# Reading a nanobody interface, swap by swap

The starting design is a nanobody that sits across a strand of its target, a DUF1491 domain-containing protein from Aquisalinus, and reaches the neighbouring helices. Every structure and every effect on binding described here is a computer prediction, not a measurement.

Target: MIRIKTAIFVDAWRRRCQQGGAFATVLRRGDGDAGMVAVRVYQRGEPMRVWMETRDINGERAWRDLTRGGASEQEADRLLEREVSFDPDLWIVEVEDREGRPFLQEKLLDDGEM

Starting nanobody: QVQLVESGGGLVQAGGSLRLSCAASGATSIAIEMTWFRQAPGKEREFVAAVNFVADYETYLPSVKGRFTISRDNAKNTVYLQMSSLKPEDTAVYYCGGTFSKDGGFTLSTRYWGQGTQVTVSS

A model of the two together, with the target as the first chain:
Amino acid sequence: MIRIKTAIFVDAWRRRCQQGGAFATVLRRGDGDAGMVAVRVYQRGEPMRVWMETRDINGERAWRDLTRGGASEQEADRLLEREVSFDPDLWIVEVEDREGRPFLQEKLLDDGEM
Amino acid sequence: QVQLVESGGGLVQAGGSLRLSCAASGATSIAIEMTWFRQAPGKEREFVAAVNFVADYETYLPSVKGRFTISRDNAKNTVYLQMSSLKPEDTAVYYCGGTFSKDGGFTLSTRYWGQGTQVTVSS
Repeated sequence: MIRIKTAIFVDAWRRRCQQGGAFATVLRRGDGDAGMVAVRVYQRGEPMRVWMETRDINGERAWRDLTRGGASEQEADRLLEREVSFDPDLWIVEVEDREGRPFLQEKLLDDGEM
Repeated sequence: QVQLVESGGGLVQAGGSLRLSCAASGATSIAIEMTWFRQAPGKEREFVAAVNFVADYETYLPSVKGRFTISRDNAKNTVYLQMSSLKPEDTAVYYCGGTFSKDGGFTLSTRYWGQGTQVTVSS
């Protein structure tokens, strides 16, 4: 599979969010060429969701739910700080959306599919 | 706690220019991104421009690109929106928003908003 540079992926993702009426923010810049991406999803009145970039069983880009269905903002921060400690090239981006959409085009894995 | 105060709005003729300012005060937090929105009567709030200090990008609503410029004073937590070639359809209340990080963490549930400044562009 072709993997585009991460900075280009993030830029495209931000534009997609904005076109959908959501607010996208880069919270932490990682490696622009090959850094992995974590996407925080904020929906008012709902728990925070964090999608971590991974690969599915076929080697295709996929997203796993780091927050396992949702977390407080503080717990999401702790999980992400731990991920950054293991992977300093990690990008952290956030989208605020009324419908809680992550604006990701790849498969969102449930807890059992990792 | 952060307070955002907009200024610089007013009445201007079409083709004219204005510079809006957004000053952040009371902040011990690190600015991640500053954003301008606008809202005309009877319409939903519309994104106008943003500057992100972490990834060094600017984003503009397509209809204002080339006419509006977002910038910052590096010595202050102040962001500007330079508006030129103004059109009557730019008439709105302009709001500044900001995303801040406390001590470099990722706790960002609070986006701060100003009270807005009126921009009126007459024919």

Residues are numbered sequentially along each chain, without an antibody numbering scheme.

In the binder's CDR1, Ile32 rests on target Leu27 and Glu33 hydrogen-bonds to Thr25. In CDR2, Asn52 and Tyr57 hydrogen-bond to the backbone of target Val26. In CDR3, Phe106 lies among target Arg28, Leu80, Glu81, Val84 and Ile92, while Arg111 forms a salt bridge with Glu94.

## 1. Ser109Phe

This CDR3 swap ranks better than the start. Serine only grazes target Glu73, whereas phenylalanine packs against Leu27, and covering that hydrophobic side chain probably explains the gain. The loop also adjusts: binder Gly105 gains a backbone hydrogen bond to target Arg28, and binder Thr107 meets Val84, although Phe106 loses Glu81 and Ile92. This variant becomes the current lead.

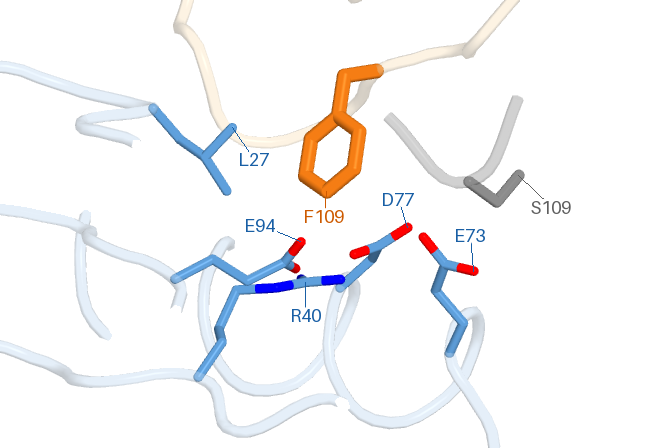
Ser109Phe near target Leu27, Arg40 and Glu73, with the old binder overlaid on the new pose (old side chain gray, new orange, target blue). These views use one predicted model apiece and draw its polar contacts as dashes; only those that persist from model to model count as bonds in the text.

## 2. Met34Val

Predicted affinity falls sharply with this CDR1 swap. Neither side chain touches the target steadily, yet the binder's Gly105 and Thr107 contacts disappear, along with a salt bridge from its Arg111 to target Glu73. Methionine may support the loops from within the nanobody.

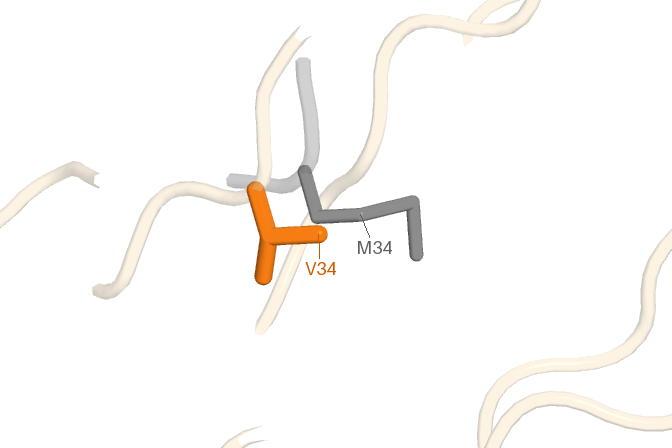
Met34Val, with no target residue near enough to draw.

## 3. Asp103Asn

The model finds this variant less likely to bind. CDR3's Asp103 sits near target Glu81, so removing its negative charge might be expected to relieve repulsion. But asparagine makes no lasting contact, and the binder's Gly105 and Thr107 contacts are lost. Loop shape may matter more here than the charge.

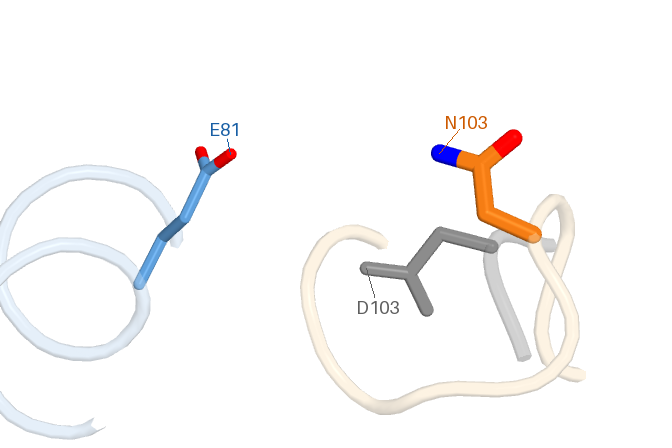
Asp103Asn beside target Glu81.

## 4. Asn52Asp, Phe106Tyr and Phe109Ile

Together these swaps rank far worse, and the model cannot place the binder reliably. In the current lead, the three positions touch target Val26, Arg28 and Leu27, respectively. Aspartate lacks asparagine's side-chain hydrogen-bond donor, which could matter against the Val26 backbone, but no swap can be singled out.

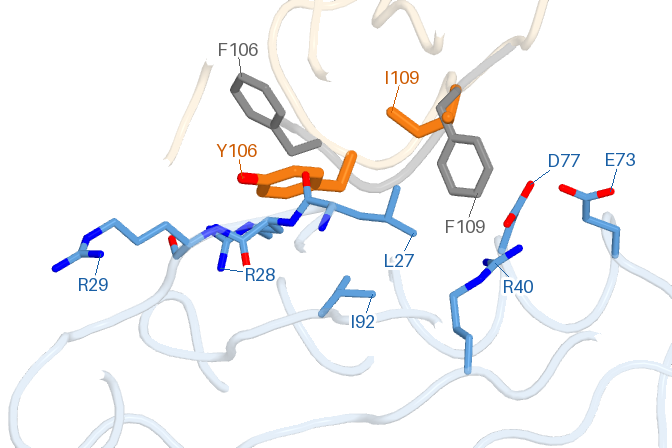
Phe106Tyr and Phe109Ile near target Leu27 and Arg28, overlaid on the earlier pose.

## 5. Ala50His, Tyr57Phe and Phe109Val

This trio is predicted to be very harmful. In CDR2, His50 touches target Phe23 as alanine does. Phe57 still packs on Arg14 and Val26 but, lacking a hydroxyl, loses the hydrogen bond to the Val26 backbone. Val109 no longer holds Leu27. Either loss could contribute, as could the larger residue at 50.

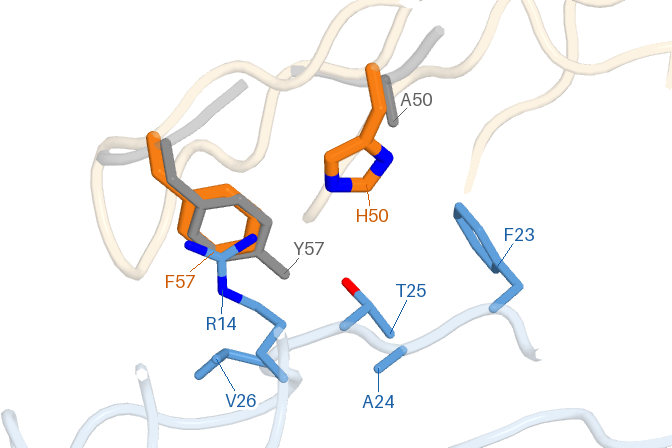
Tyr57Phe and Ala50His near target Arg14, Phe23 and Val26.

## 6. Ile32Val

Trimming one carbon from this CDR1 residue lowers predicted affinity. Valine still touches target Leu27, but the binder's Gly105 and Thr107 contacts go, while its Phe106 picks up Val84. Isoleucine perhaps fills the space beside Leu27 more fully and helps seat CDR3.

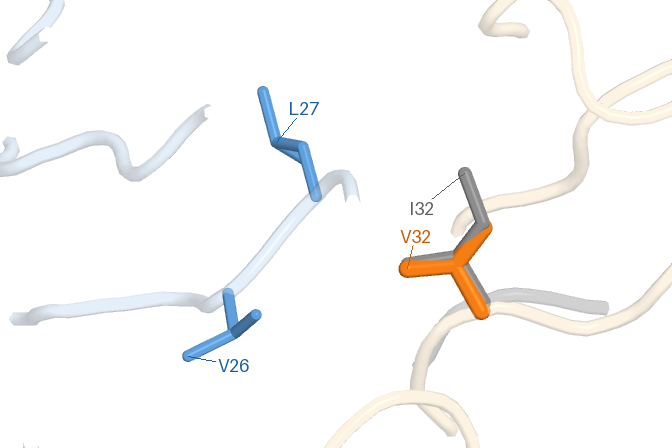
Ile32Val beside target Val26 and Leu27.

## 7. Glu33Phe, Asp103Glu and Phe106Tyr

By the model, this variant is much less likely to bind, and its placement is uncertain. Phenylalanine cannot make Glu33's hydrogen bond to target Thr25. The other swaps lengthen an acid near target Glu81 and add a hydroxyl near Arg28, so the cause remains unresolved.

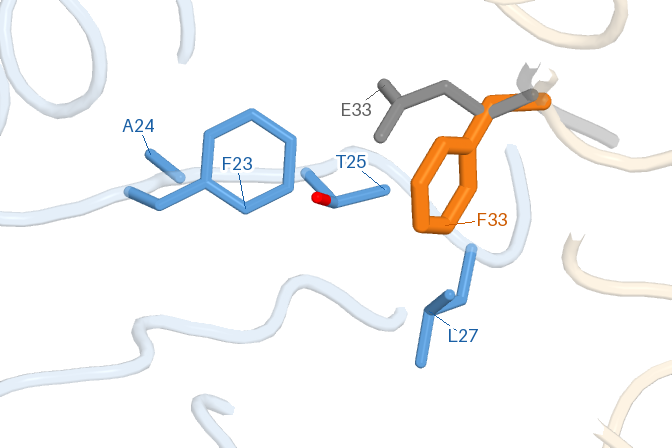
Glu33Phe near target Phe23, Thr25 and Leu27.

## 8. Ile32Pro, Phe106Trp and Phe109Val

The combination ranks worse. Trp106 spreads over target Leu27, Arg28 and the nearby helix, and Val109 keeps touching Leu27, but Pro32 only brushes the strand. The binder shifts, losing the hydrogen bond from its Glu33 to Thr25 and bringing its Arg45 near the similarly charged target Arg98. Broad contact at one position does not ensure a better interface overall.

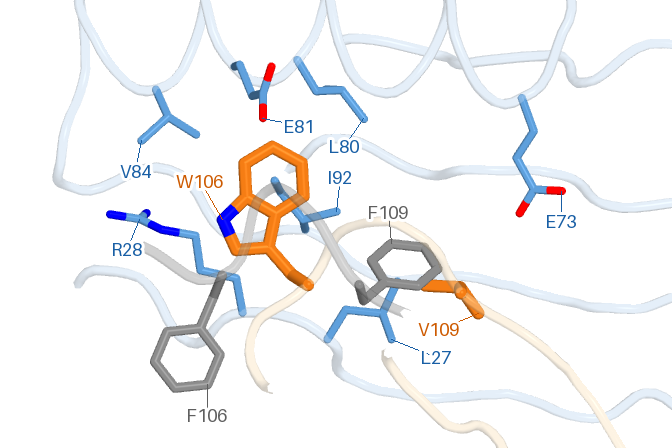
Phe106Trp and Phe109Val near target Leu27, Arg28, Leu80 and Val84.

## 9. Glu33Pro, Thr35Val and Phe109Asp

Predicted affinity drops steeply, and no dependable binding arrangement emerges. Proline removes the side chain that bonds to target Thr25, and aspartate puts a charge where a ring covers Leu27. Both are plausible costs. Binder Thr35 has only a glancing contact with target Phe23 to lose.

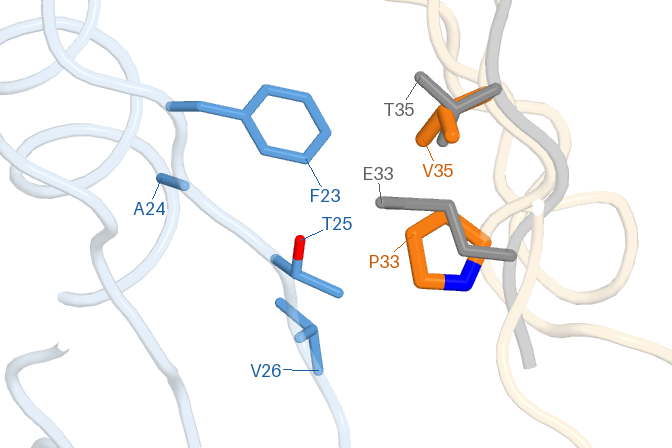
Glu33Pro and Thr35Val near target Phe23 and Thr25, overlaid on the earlier pose.

## 10. Ala55Val

This modest enlargement in CDR2 ranks far worse. Alanine packs on target Val26, and valine additionally reaches Arg29 and Trp91. Meanwhile the binder's Gly105 and Thr107 contacts vanish, suggesting that extra bulk here nudges the nanobody out of its best fit.

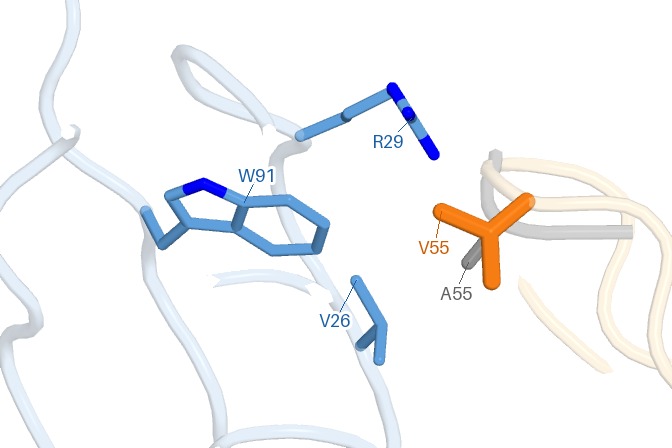
Ala55Val among target Val26, Arg29 and Trp91.

## 11. Asn52Phe, Tyr57Trp and Phe106Tyr

The model rates this variant far less likely to bind and settles on no clear position for it. Both CDR2 groups that hydrogen-bond to the backbone of target Val26 give way to bulky rings. Lost bonds and crowding are reasonable suspects, though the CDR3 swap may contribute too.

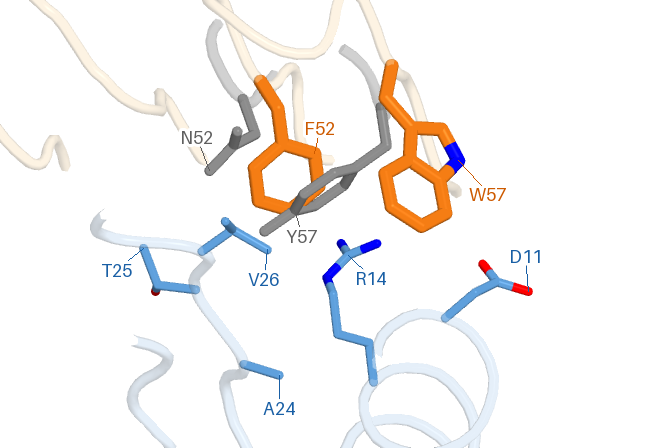
Tyr57Trp and Asn52Phe near target Arg14, Thr25 and Val26.

## 12. Ala50Phe

On its own, this swap is predicted to be severely harmful. Alanine's methyl group lies against target Phe23, and with a ring in its place the binder cannot be positioned with confidence. There is probably too little room, a reading that also fits the histidine in variant 5.

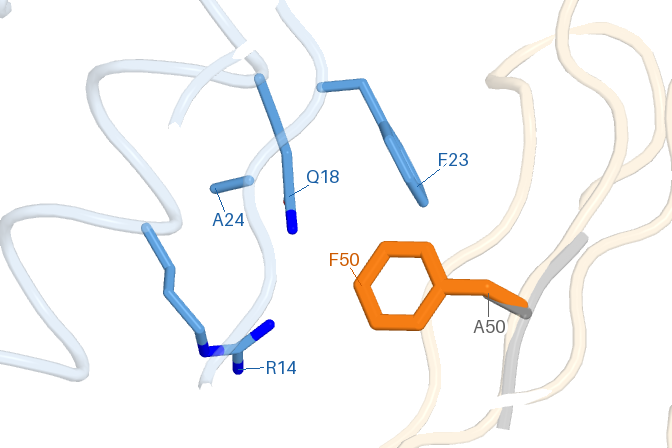
Ala50Phe near target Arg14, Gln18 and Phe23, overlaid on the earlier pose.

## 13. Asn52Val, Thr99Ser and Leu108Tyr

These swaps rank much worse, again without a trustworthy placement. Valine cannot supply Asn52's hydrogen bond to target Val26. In CDR3, the swaps shrink a residue that skims target Leu27 and enlarge one that rests on Asp77. Every replacement of Asn52 so far fares badly, but none comes alone.

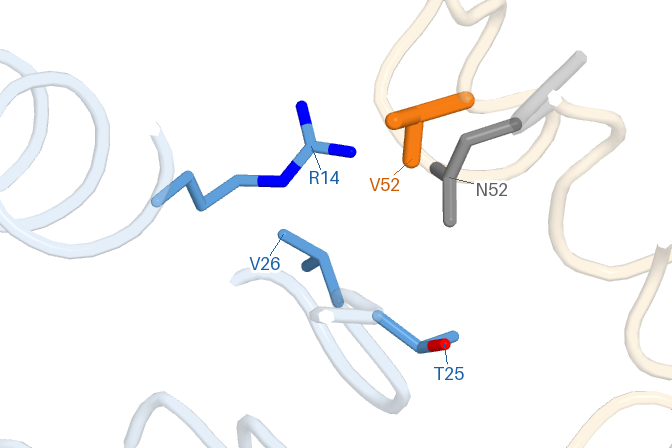
Asn52Val near target Arg14, Thr25 and Val26.

## 14. Thr99Ile, Gly105Arg and Phe106Gly

Predicted affinity rises with these CDR3 swaps. Ile99 packs on target Leu27, which threonine only skims. Arg105 keeps the backbone hydrogen bond to target Arg28 despite bringing like charges together, and Gly106 gives up the ring's packing on Arg28. Fuller burial of Leu27 and a more flexible loop may both help, but their shares cannot be separated. All three swaps join Phe109 in the current lead.

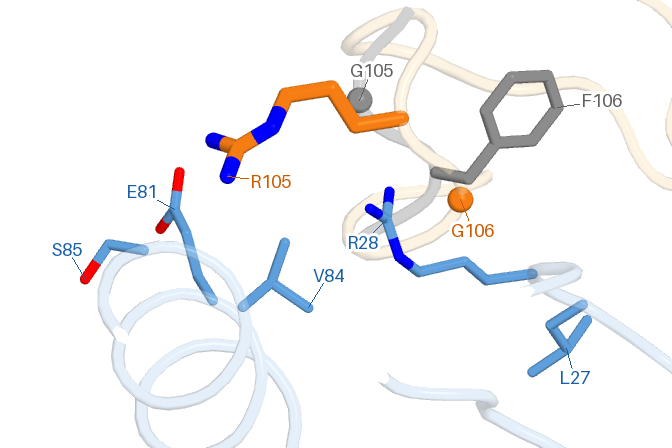
Gly105Arg and Phe106Gly near target Leu27, Arg28, Glu81 and Val84.

## 15. Val54Arg, Tyr57Ala and Thr59Lys

Against the updated lead, this CDR2 variant ranks far worse and has no reliable placement. Alanine removes Tyr57's ring and hydroxyl, which engage target Arg14 and Val26. The other swaps put positive charges where the binder meets target Arg28, Arg29 and Arg14, so repulsion may add to the loss.

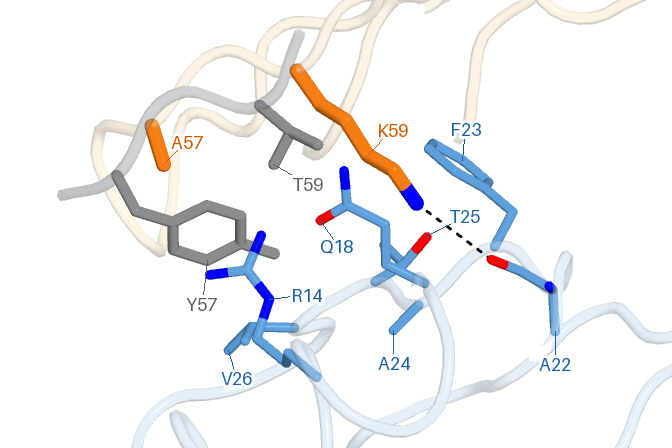
Thr59Lys and Tyr57Ala near target Arg14, Gln18 and Val26.

## 16. Glu33Val

The swap is predicted to be harmful. Valine still packs on target Thr25 but cannot hydrogen-bond to it, and binder Val54 slides from Arg28 and Arg29 toward Val26. As a lone swap, this suggests that the polar contact at position 33 matters.

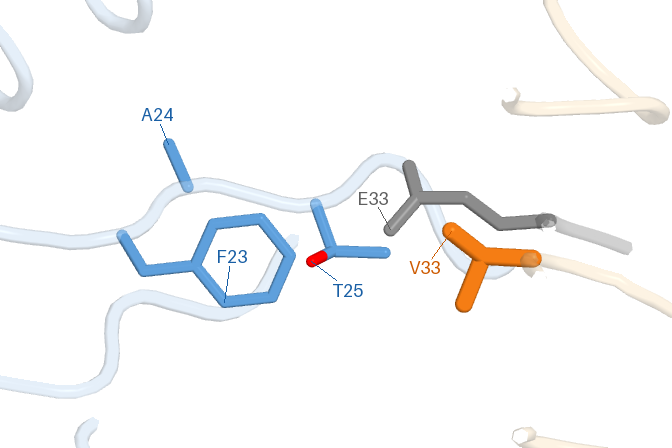
Glu33Val near target Phe23, Ala24 and Thr25.

## 17. Val54Leu

Leucine here makes the binder less likely to bind, by the model. Valine rests on target Arg28 and Arg29, while leucine keeps Arg28 but trades Arg29 for Val26 and Leu27. The compact side chain may fit better, though the contacts alone do not settle why.

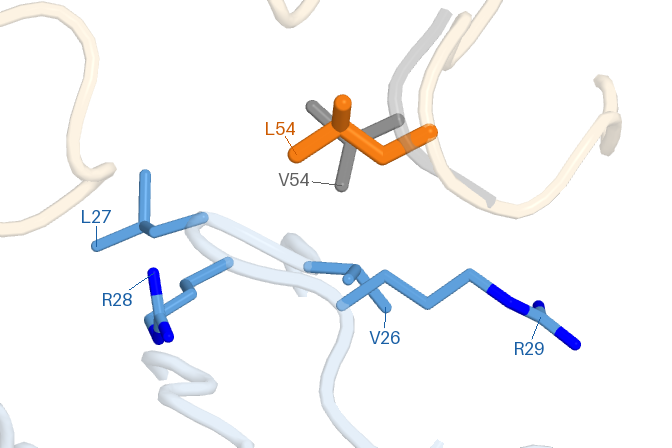
Val54Leu along target Val26, Leu27, Arg28 and Arg29.

## 18. Glu33Gln, Thr35Met and Phe109Trp

This set is predicted to be harmless, ranking about level with the current lead. Gln33 preserves the hydrogen bond to target Thr25, hinting that the charge is dispensable. Met35 packs on Phe23. Trp109 keeps Leu27 and Arg40, reaches Ile92 and hydrogen-bonds to the Leu27 backbone. These additions bring no net gain, so the swaps are not kept.

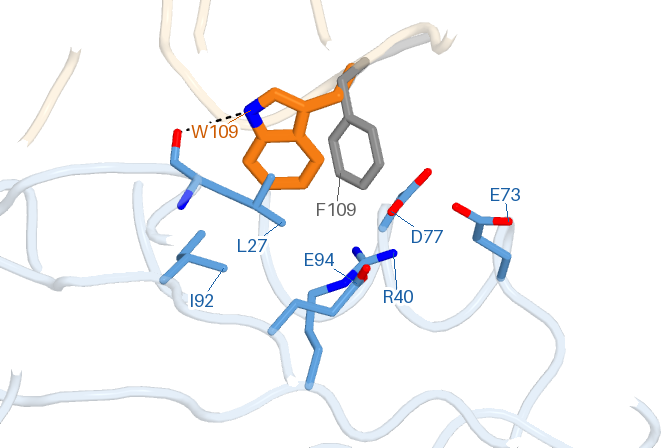
Phe109Trp among target Leu27, Arg40 and Ile92.

## The final design and what the target wants

The best design is variant 14, which carries Thr99Ile, Gly105Arg, Phe106Gly and Ser109Phe. It ranks far better than the start, and its interface is predicted with confidence.

Final nanobody: QVQLVESGGGLVQAGGSLRLSCAASGATSIAIEMTWFRQAPGKEREFVAAVNFVADYETYLPSVKGRFTISRDNAKNTVYLQMSSLKPEDTAVYYCGGIFSKDGRGTLFTRYWGQGTQVTVSS

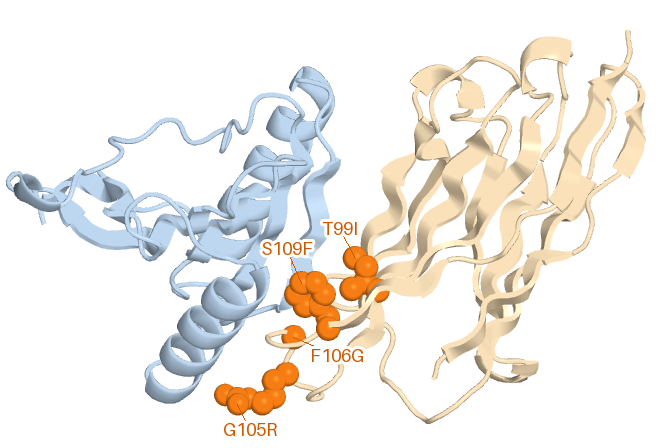
The final complex, with the target pale blue, the binder pale orange and side chains that differ from the start as orange spheres.

The predictions favor a hydrophobic cluster around target Leu27, built from binder Ile32, Ile99 and an aromatic ring at 109. Along the same strand, they favor a hydrogen-bonding side chain at binder position 33 for Thr25, and keeping Asn52 and Tyr57 for the Val26 backbone, though the evidence for those two comes from combined swaps.

Around this core, the final model has CDR3 bonding through its backbone to target Arg28, with no ring needed at 106. Binder Phe47 covers target Phe23, and salt bridges join binder Arg111 to target Glu94 and binder Glu44 to target Arg98.

The predictions also favor keeping binder Ala50, Val54 and Ala55 compact, and retaining Met34 and Asp103 even though neither makes an obviously helpful contact. They count against adding bulk at those tight CDR2 positions, thinning the cover on Leu27 and giving up hydrogen bonds to the target's strand.